# An antibody Fv interface with a streptococcal type VII secretion protein

## The starting complex

The starting design was an antibody Fv modelled against a type VII secretion protein from Streptococcus. All structures and outcomes described here were predicted by computation, and none was measured in the laboratory.

Target sequence: MKIITVGIKWREQIYDLKLPTQVSFKRVKELICESFSMMNQELPSHFDLQVTNKSIVFYDDDQIADFPLGNGDQLEIVGRKK

Starting design: VH: QVQLLESGAELARPGASVKLSCKASGYTFTNYIMQWVRQRPGQGLEWIGAIYPGFGVARYSQKFKGKATLTADTSSSTASMQLSSLASEDSAVYYCARDSDVLDYWGQGTSVTVSS VL: DIQMTQSPSSLSASLGGKVTITCKANQDNDYYVAWYQHKPGKGPRLLIYYDSKLQSGISSRFSGSGSGRDYSFSISNLEPEDAATYYCLQDDGVTLTFGGGTKLEIK

Predicted complex (target, then binder):
Amino acid sequence: MKIITVGIKWREQIYDLKLPTQVSFKRVKELICESFSMMNQELPSHFDLQVTNKSIVFYDDDQIADFPLGNGDQLEIVGRKK
Amino acid sequence: QVQLLESGAELARPGASVKLSCKASGYTFTNYIMQWVRQRPGQGLEWIGAIYPGFGVARYSQKFKGKATLTADTSSSTASMQLSSLASEDSAVYYCARDSDVLDYWGQGTSVTVSS
Amino acid sequence: DIQMTQSPSSLSASLGGKVTITCKANQDNDYYVAWYQHKPGKGPRLLIYYDSKLQSGISSRFSGSGSGRDYSFSISNLEPEDAATYYCLQDDGVTLTFGGGTKLEIK
């Protein structure tokens, strides 16, 4: 299983997280929630992942391995509260 | 100013294929998802699928898997949809729409008519 | 799968009046609803997004509200140009789902 390290931006801070590549973005969001809970960081109850500096938001059933994401890439947490 | 210009009307026989295009201007093509939607005569709007132009990755509504194929040409800022094995129920107006987390700009639509 | 039941399917109203259109989800909905106007020969036009936010350049005569399963869209002070078909749209993170549409006629 290939692992990549990506920067996750939230509220002007960037957190380096190790993510498996053979998972959906739904699973990635779950891993982010687990990691941020361990760091006592508050997240929106519902959020999406956006490509930094683009208006591209991933769908839950998108697979990480289908995209050219690698070590050092950045994603941004965008909150959509409801 | 953002514009999506769709290709002209298509007349096709059953069993044929057509390729529709959507040329984007006024924004960076690879920074946005492009969505495709259709409207059959007397029916509402229906989602077909989406393409990530910079990545070349496409997603499809289950109904349109095998019917529609989405591609993008970043050098010409053009998204395309091929419809295969055309049948009368594929007669519709087909739209492209830019997705900025909301479908904020739409093309004018391409009419496809499938007749025997 | 979320389904959006839009009602009414058609209505007729007088100039200067007010109409309200609803969309109801078949399950609780944590995602935003948007509202579109569609006239023949043109692409749909975004009016309202994030349930209630007015798109730039759109008249404040249009409004949206709702939460959970129930969403409403209203047009006040009806003008002749408001004759069109209106659609709600929801993106559930997998599928884009339109309501069935409401054809508005101005009499």
């Amino acid at each position: 299983m290939k692992i990549i390290t990506v920067g996750i931006k939230w509220r002007e801070q960037i957190y380096d997280l190790k993510l498996p590549t053979q998972v959906s973005f739904k699973r990635v969001k779950e891993l982010i929630c687990e990691s941020f809970s361990m760091m006592n960081q508050e997240l929106p109850s519902h959020f999406d992942l956006q490509v930094t500096n683009k208006s591209i938001v991933f769908y839950d059933d998108d697979q990480i391995a289908d995209f050219p994401l690698g070590n050092g890439d950045q994603l941004e947490i965008v909150g959509r509260k409801k | 100013q953002v514009q999506l210009l769709e290709s002209g009307a298509e007349l096709a026989r059953p069993g044929a294929s057509v390729k529709l295009s959507c040329k984007a201007s006024g924004y960076t093509f690879t920074n946005y998802i492009m969505q495709w939607v259709r409207q059959r005569p007397g029916q509402g709007l229906e989602w077909i699928g989406a393409i990530y132009p910079g990545f070349g990755v496409a997603r499809y509504s289950q109904k349109f898997k095998g019917k529609a194929t989405l591609t993008a040409d970043t050098s010409s800022s053009t998204a395309s949809m091929q419809l295969s094995s055309l049948a009368s129920e594929d007669s519709a107006v087909y739209y492209c729409a830019r997705d900025s987390d909301v479908l904020d700009y739409w093309g004018q639509g391409t009419s496809v008519t499938v007749s025997s | 799968d979320i389904q959006m039941t839009q009602s009414p399917s058609s209505l007729s109203a007088s100039l200067g009046g007010k109409v309200t259109i609803t969309c109801k989800a078949n399950q609780d909905n944590d995602y935003y609803v948007a509202w579109y106007q569609h006239k023949p020969g043109k692409g749909p036009r975004l009016l309202i997004y994030y349930d209630s936010k007015l798109q730039s350049g759109i008249s404040s005569r249009f409004s949206g509200s709702g939460s959970g399963r129930d969403y409403s869209f209203s047009i006040s002070n009806l003008e002749p140009e408001d004759a069109a078909t209106y659609y709600c749209l929801q993106d559930d993170g997998v599928t884009l789902t339109f309501g069935g549409g409401t054809k508005l006629e101005i009499k």

Binder residues carry the prefix H: (heavy chain) or L: (light chain), and residues without a prefix belong to the target. Numbering runs sequentially along each chain and follows no antibody scheme.

The Fv sat mainly across the target loop from K54 to D62. CDR-H1 lay against K54, S55 and I56, while CDR-H2 covered a hydrophobic patch of V51, F58, F67 and P68 and reached the acidic D61 and D62. Both chains converged on Y59, which formed hydrogen bonds with H:Q35 and L:D91 and also rested against H:R59 and L:L96. Near the end of the target chain, H:D101 formed a salt bridge with R80, and the light chain engaged K81 and K82.

Each mutant was built on and compared with the template, meaning the best design up to that point.

## CDR-H2 and the light-chain loops

The first mutant, H:F55Y/H:V57R, altered CDR-H2, where H:F55 lay against V51, F58, F67 and P68, and H:V57 against F67. Predicted binding was much weaker. The complex could no longer be modelled with confidence. A hydroxyl and a charged group may both be poorly suited to this nonpolar patch, although the pair did not reveal which swap was responsible.

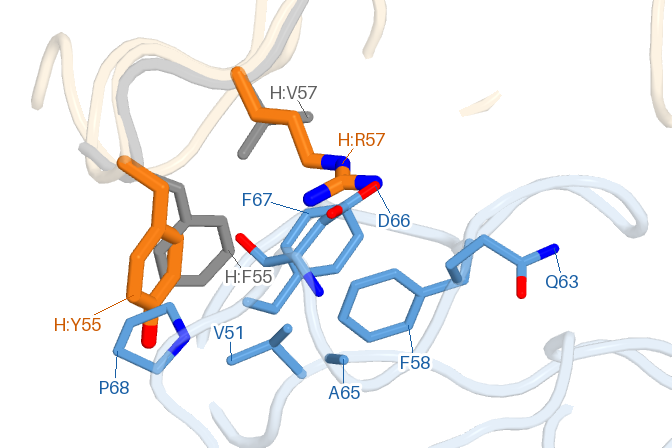
H:F55Y/H:V57R overlaid on the template pose near V51, F58, F67 and P68, with old side chains in gray, new ones in orange and target residues in blue. These views use one predicted model apiece and draw its polar contacts as dashes; the description keeps to bonds found in a majority of the models.

In CDR-L1, L:Y32V replaced a tyrosine that packed against K81 and K82 and hydrogen-bonded to the K81 backbone. The modelled interface deteriorated sharply, and no reliable binding arrangement emerged. Valine has neither the hydroxyl nor the broad ring that can lie along a lysine side chain, which probably accounted for the loss.

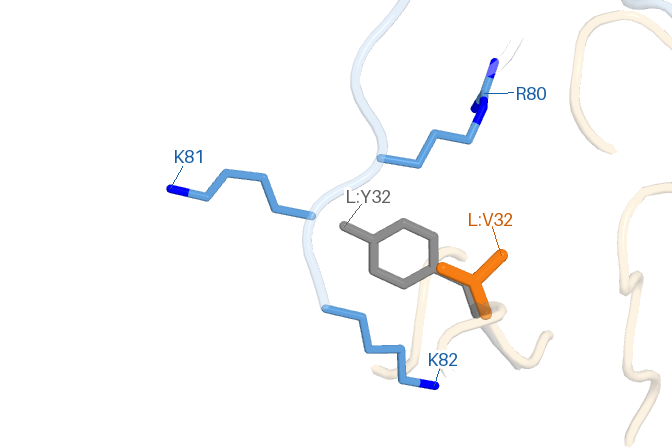
L:Y32V overlaid on the template pose, with R80, K81 and K82.

L:G93S added a side chain in CDR-L3, where the glycine made a backbone-to-backbone hydrogen bond with D60. The swap was computed to be favorable, and this mutant became the template. Serine kept the original bond and added hydrogen bonds to the backbone and side chain of D60 and to R80. Elsewhere, H:V57 gained contact with D66 and H:F55 lost contact with F58. A small hydroxyl side chain apparently reached nearby polar groups without disturbing the backbone pairing.

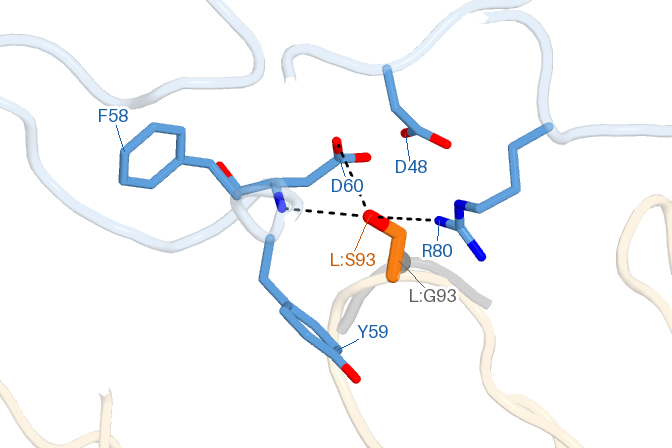
L:G93S with D48, Y59, D60 and R80.

H:F55Y was then examined alone, at a phenylalanine that now touched V51, F67 and P68. Predicted binding was far weaker than for the template. The Fv had no dependable placement, so this swap was damaging even without H:V57R. Tyrosine differs only by a hydroxyl, suggesting that the patch offered that group too little room or no hydrogen-bonding partner.

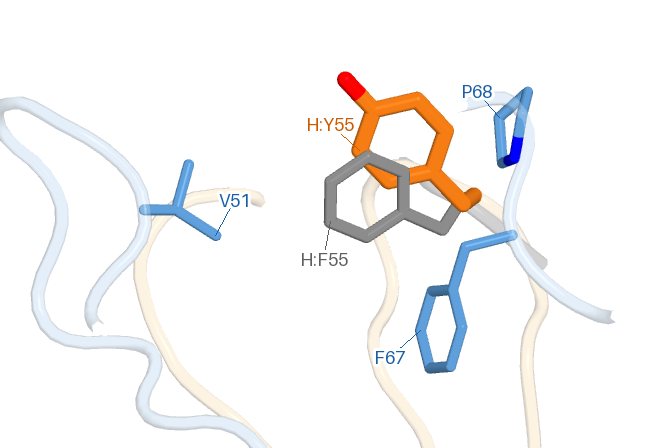
H:F55Y superimposed on the template near V51, F67 and P68.

## CDR-H3 and the surroundings of S55 and Y59

The swap H:S100D changed a CDR-H3 serine that only grazed S55. It was computed to be strongly unfavorable and left the position of the Fv uncertain. The serine's marginal contact did not explain so large an effect. One possibility is that another carboxylate between H:D99 and H:D101 concentrated too much negative charge in the loop.

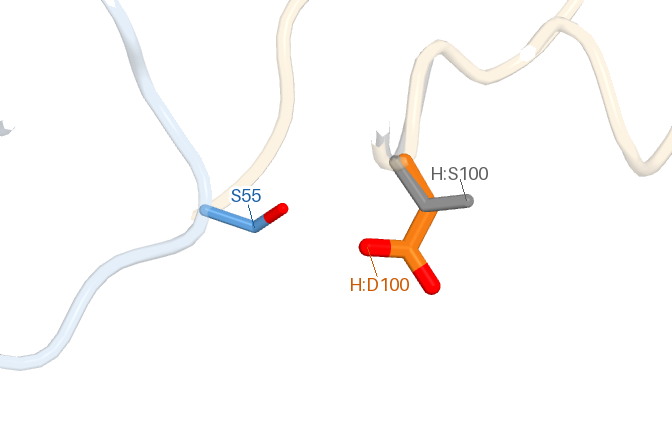
H:S100D superimposed on the template beside S55.

At the adjacent position, H:D101Y replaced an aspartate that had paired with R80 in the starting design but made only glancing contact with S55 and R80 in the template. The modelled interface improved, and the swap was carried forward with L:G93S. The tyrosine hydrogen-bonded to Q50 and packed against S55 and V57, while H:F55 regained its contact with F58. The longer aromatic side chain probably helped by covering surface that the aspartate had left unused.

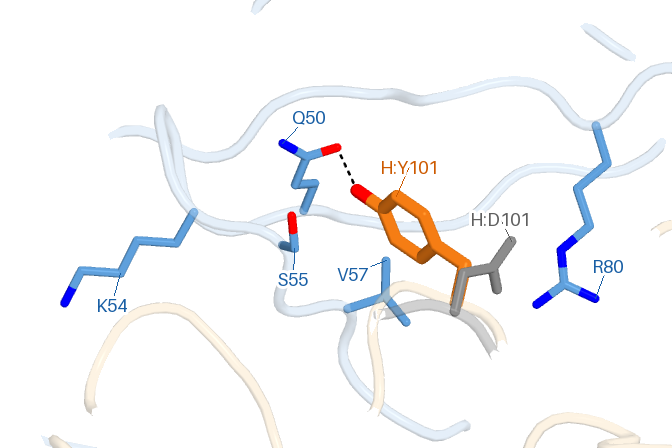
H:D101Y with Q50, S55, V57 and R80.

The mutant H:T30L/L:D91G carried a swap in each chain. H:T30 lay at the fringe of K54 and I56, whereas L:D91 packed against Y59 and hydrogen-bonded to it. Predicted binding became much weaker, with no well-defined complex. Removing a side chain that held Y59 seemed the likelier cause, but neither swap was tested separately.

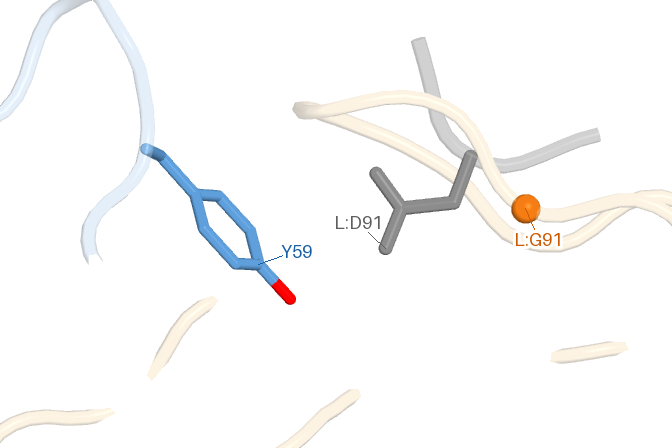
The L:D91G swap beside Y59.

## The CDR-H2 contact with D62

H:Y52R replaced a tyrosine that rested against I56, F58, D62 and F67 and formed a hydrogen bond with D62. The modelled interface deteriorated severely. New contacts could not be assigned because the binding orientation was unreliable. Although arginine could in principle pair with D62, it was probably a poor substitute for an aromatic ring among the hydrophobic neighbors.

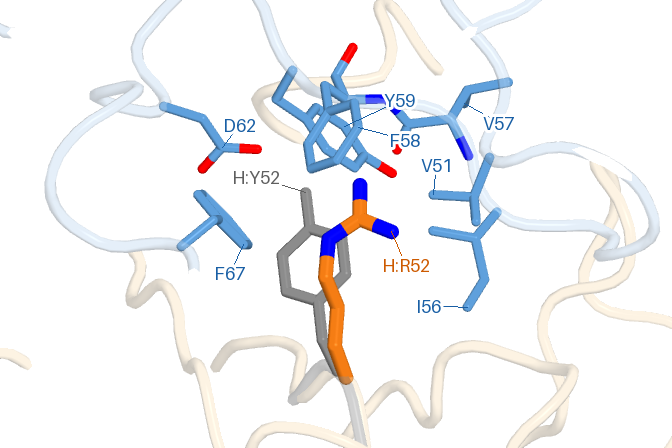
H:Y52R overlaid on the template pose among I56, F58, D62 and F67.

H:Y52W placed a different aromatic residue at the same site between D62 and the hydrophobic patch. This swap was computed to be highly unfavorable. Tryptophan made no consistent target contact. Packing of H:I33 against I56 and of L:D91 against Y59 was also lost, as was the added hydrogen bond from L:S93 to the D60 backbone. Aromatic character alone thus appeared insufficient, and the bulkier ring may have displaced the Fv.

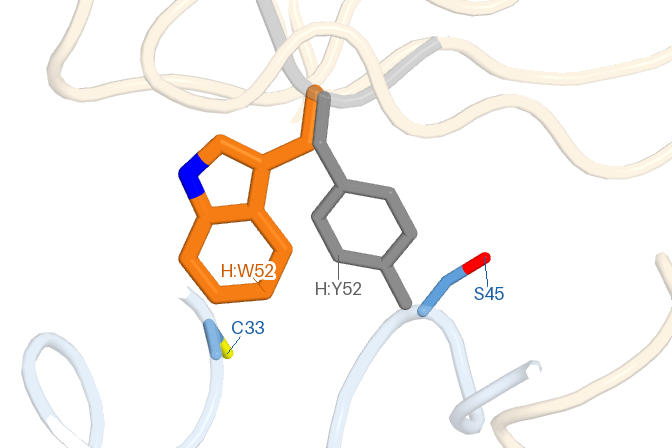
H:Y52W with the template binder overlaid on the mutant pose, showing C33 and S45.

## CDR-L3 and the interface rim

L:V94P introduced proline next to L:S93, replacing a valine that lightly brushed Y59, D60 and D61. The mutant had much weaker predicted binding. Proline packed against D61 and H:Y101 gained packing against Q50, but L:D91 lost both its hydrogen bond and its packing with Y59, and L:Y32 lost contact with R80. The constrained backbone probably reshaped CDR-L3, at a cost that the new contacts did not repay.

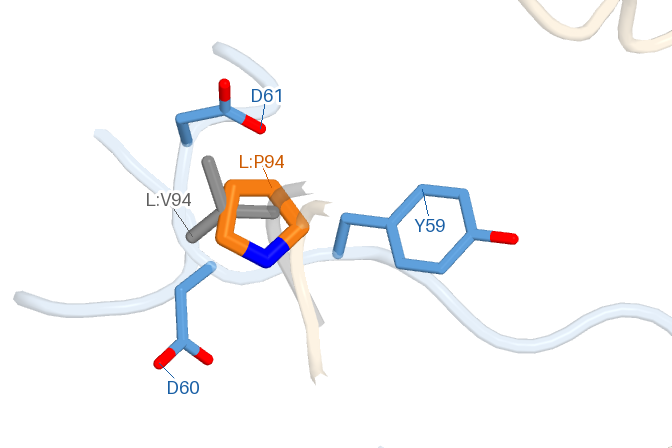
L:V94P with Y59, D60 and D61.

H:N31R/L:D30A altered CDR-H1 and CDR-L1 together. H:N31 packed against K54 and shared a backbone hydrogen bond with S55, while L:D30 lay against H46. The combination was computed to be very unfavorable and yielded no trustworthy model of the complex. Arginine may have been repelled by K54, and alanine may have been too short to reach H46, but their contributions could not be separated.

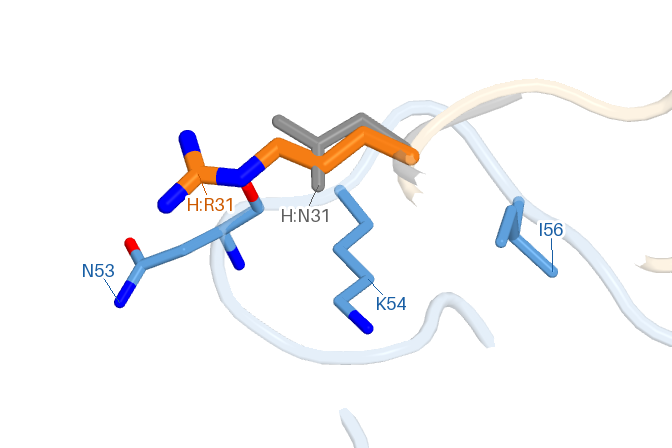
H:N31R superimposed on the template near N53, K54 and I56.

## Aromatic side chains of CDR-H2 and CDR-H1

H:F55R exchanged the phenylalanine covering V51, F58, F67 and P68 for arginine. Predicted binding was far weaker, and the Fv could not be placed with any certainty. Together with the tyrosine result, this suggested that the patch needed a nonpolar partner and accommodated neither a hydroxyl nor a charge.

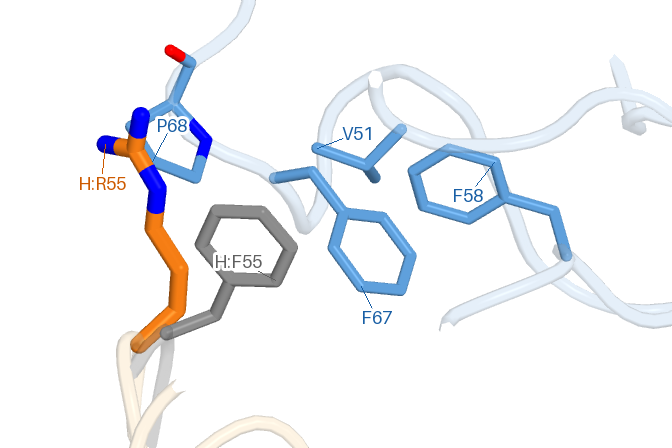
H:F55R overlaid on the template pose, with V51, F58, F67 and P68.

In CDR-H1, H:Y32I replaced a tyrosine that packed against S55. The modelled interface deteriorated markedly. Isoleucine only skimmed S55 and I56, presumably because its shorter, branched side chain could not reproduce the flat face of the ring. That modest change in contacts did not fully explain the size of the effect.

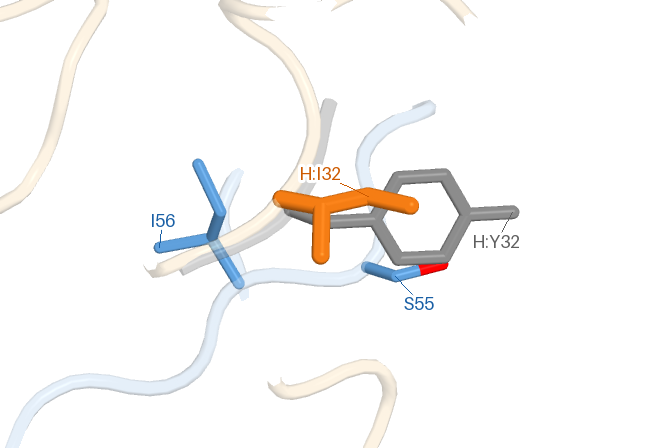
H:Y32I with S55 and I56.

## The base of CDR-H3

H:D99P changed an aspartate that hydrogen-bonded to Y59 in the template. The swap was computed to be strongly unfavorable, and no convincing bound arrangement was found. Besides removing the polar side chain, proline eliminates a backbone NH and restricts the main chain, so it may have distorted the loop that presented H:Y101.

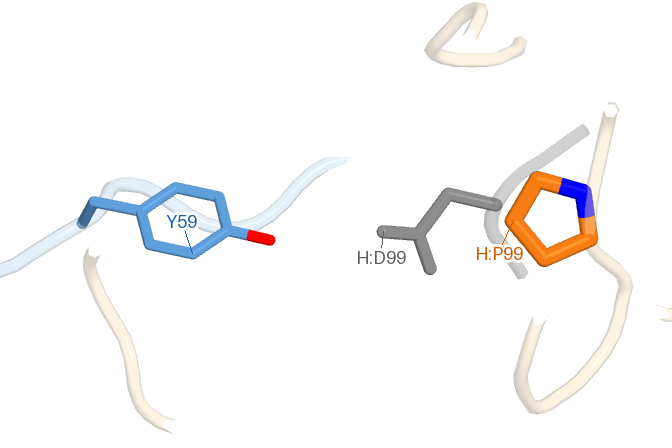
H:D99P superimposed on the template beside Y59.

H:D99N/H:S100Y replaced the same Y59-bonded aspartate along with the serine at the edge of S55. Predicted binding was stronger, and both swaps entered the template. H:N99 lost the hydrogen bond and kept only faint contact with S55 and Y59, whereas H:Y100 hydrogen-bonded to Q50 and packed against Q50 and S55. The added aromatic contact, the removal of a negative charge or both could have helped, since neither swap was isolated. The result also suggested that the earlier losses at these positions reflected proline's rigidity and aspartate's charge more than a need for the original residues.

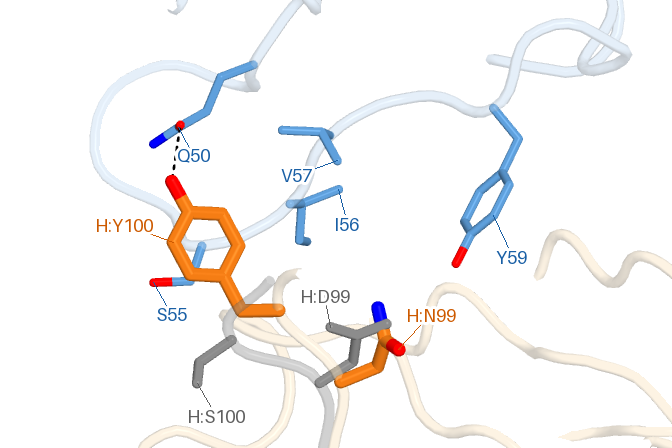
H:D99N/H:S100Y with Q50, S55, V57 and Y59.

## CDR-H2 and the acidic pair D61 and D62

H:Y52L substituted leucine for the tyrosine that now packed against I56, D62 and F67 and still hydrogen-bonded to D62. The modelled interface deteriorated greatly, leaving the orientation of the Fv unresolved. Leucine retained hydrophobicity but offered no ring or hydroxyl. Taken with the arginine and tryptophan mutants, this implied that the site depended on tyrosine's particular combination of shape and hydrogen bonding.

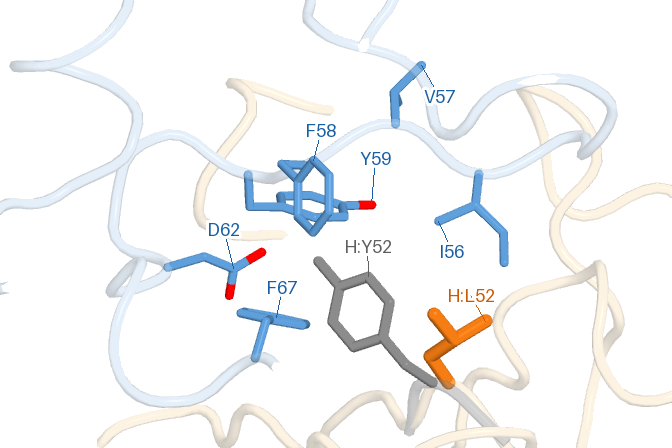
H:Y52L overlaid on the template pose near I56, F58, D62 and F67.

H:R59G removed a side chain that lay against Y59 and formed salt bridges with D61 and D62. Predicted binding was much weaker, and the mutant gave no reliable complex. Glycine could supply neither the positive charge nor the packing, and its flexibility may also have loosened CDR-H2.

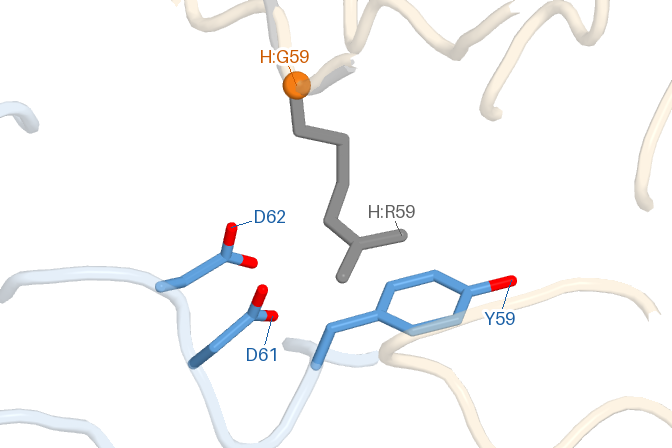
H:R59G superimposed on the template with Y59, D61 and D62.

## The complete interface

The best design combined H:D99N/H:S100Y/H:D101Y with L:G93S. Its predicted binding was much stronger than that of the starting design, and its interface was modelled with confidence.

Final design: VH: QVQLLESGAELARPGASVKLSCKASGYTFTNYIMQWVRQRPGQGLEWIGAIYPGFGVARYSQKFKGKATLTADTSSSTASMQLSSLASEDSAVYYCARNYYVLDYWGQGTSVTVSS VL: DIQMTQSPSSLSASLGGKVTITCKANQDNDYYVAWYQHKPGKGPRLLIYYDSKLQSGISSRFSGSGSGRDYSFSISNLEPEDAATYYCLQDDSVTLTFGGGTKLEIK

Most of the original contacts persisted around a remodelled CDR-H3. With H:Y100 occupying Q50 and S55, H:Y101 hydrogen-bonded to D48 and packed against D48 and V57. L:S93 retained its hydrogen bonds with D60, though not the one with R80.

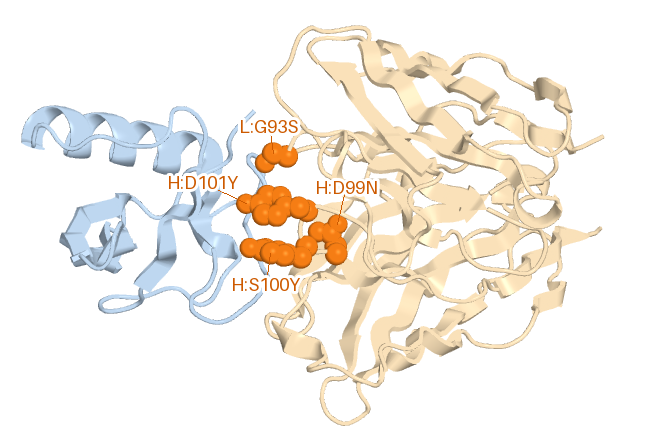
The whole final complex, with the target in pale blue, the binder in pale orange and side chains that differ from the start as orange spheres.

The predictions favored a binder that preserved the chemistry of CDR-H2: nonpolar H:F55 on the hydrophobic patch, H:Y52 spanning I56, F67 and D62, and positively charged H:R59 opposite D61 and D62. They also favored keeping the rings of H:Y32 against S55 and L:Y32 against K81 and K82. A hydrogen-bonding partner for Y59 at L:D91 appeared important, although that evidence was indirect.

The computed gains arose where side chains had contributed little or could be traded for broader contact. These sites favored a small hydroxyl at L:S93 and a less acidic CDR-H3, with tyrosines reaching D48, Q50, S55 and V57. The predictions argued against polar or charged replacements for H:F55, a different shape at H:Y52, additional negative charge in CDR-H3, proline in place of H:D99 or L:V94, and shortening side chains that already supplied both packing and polar contacts.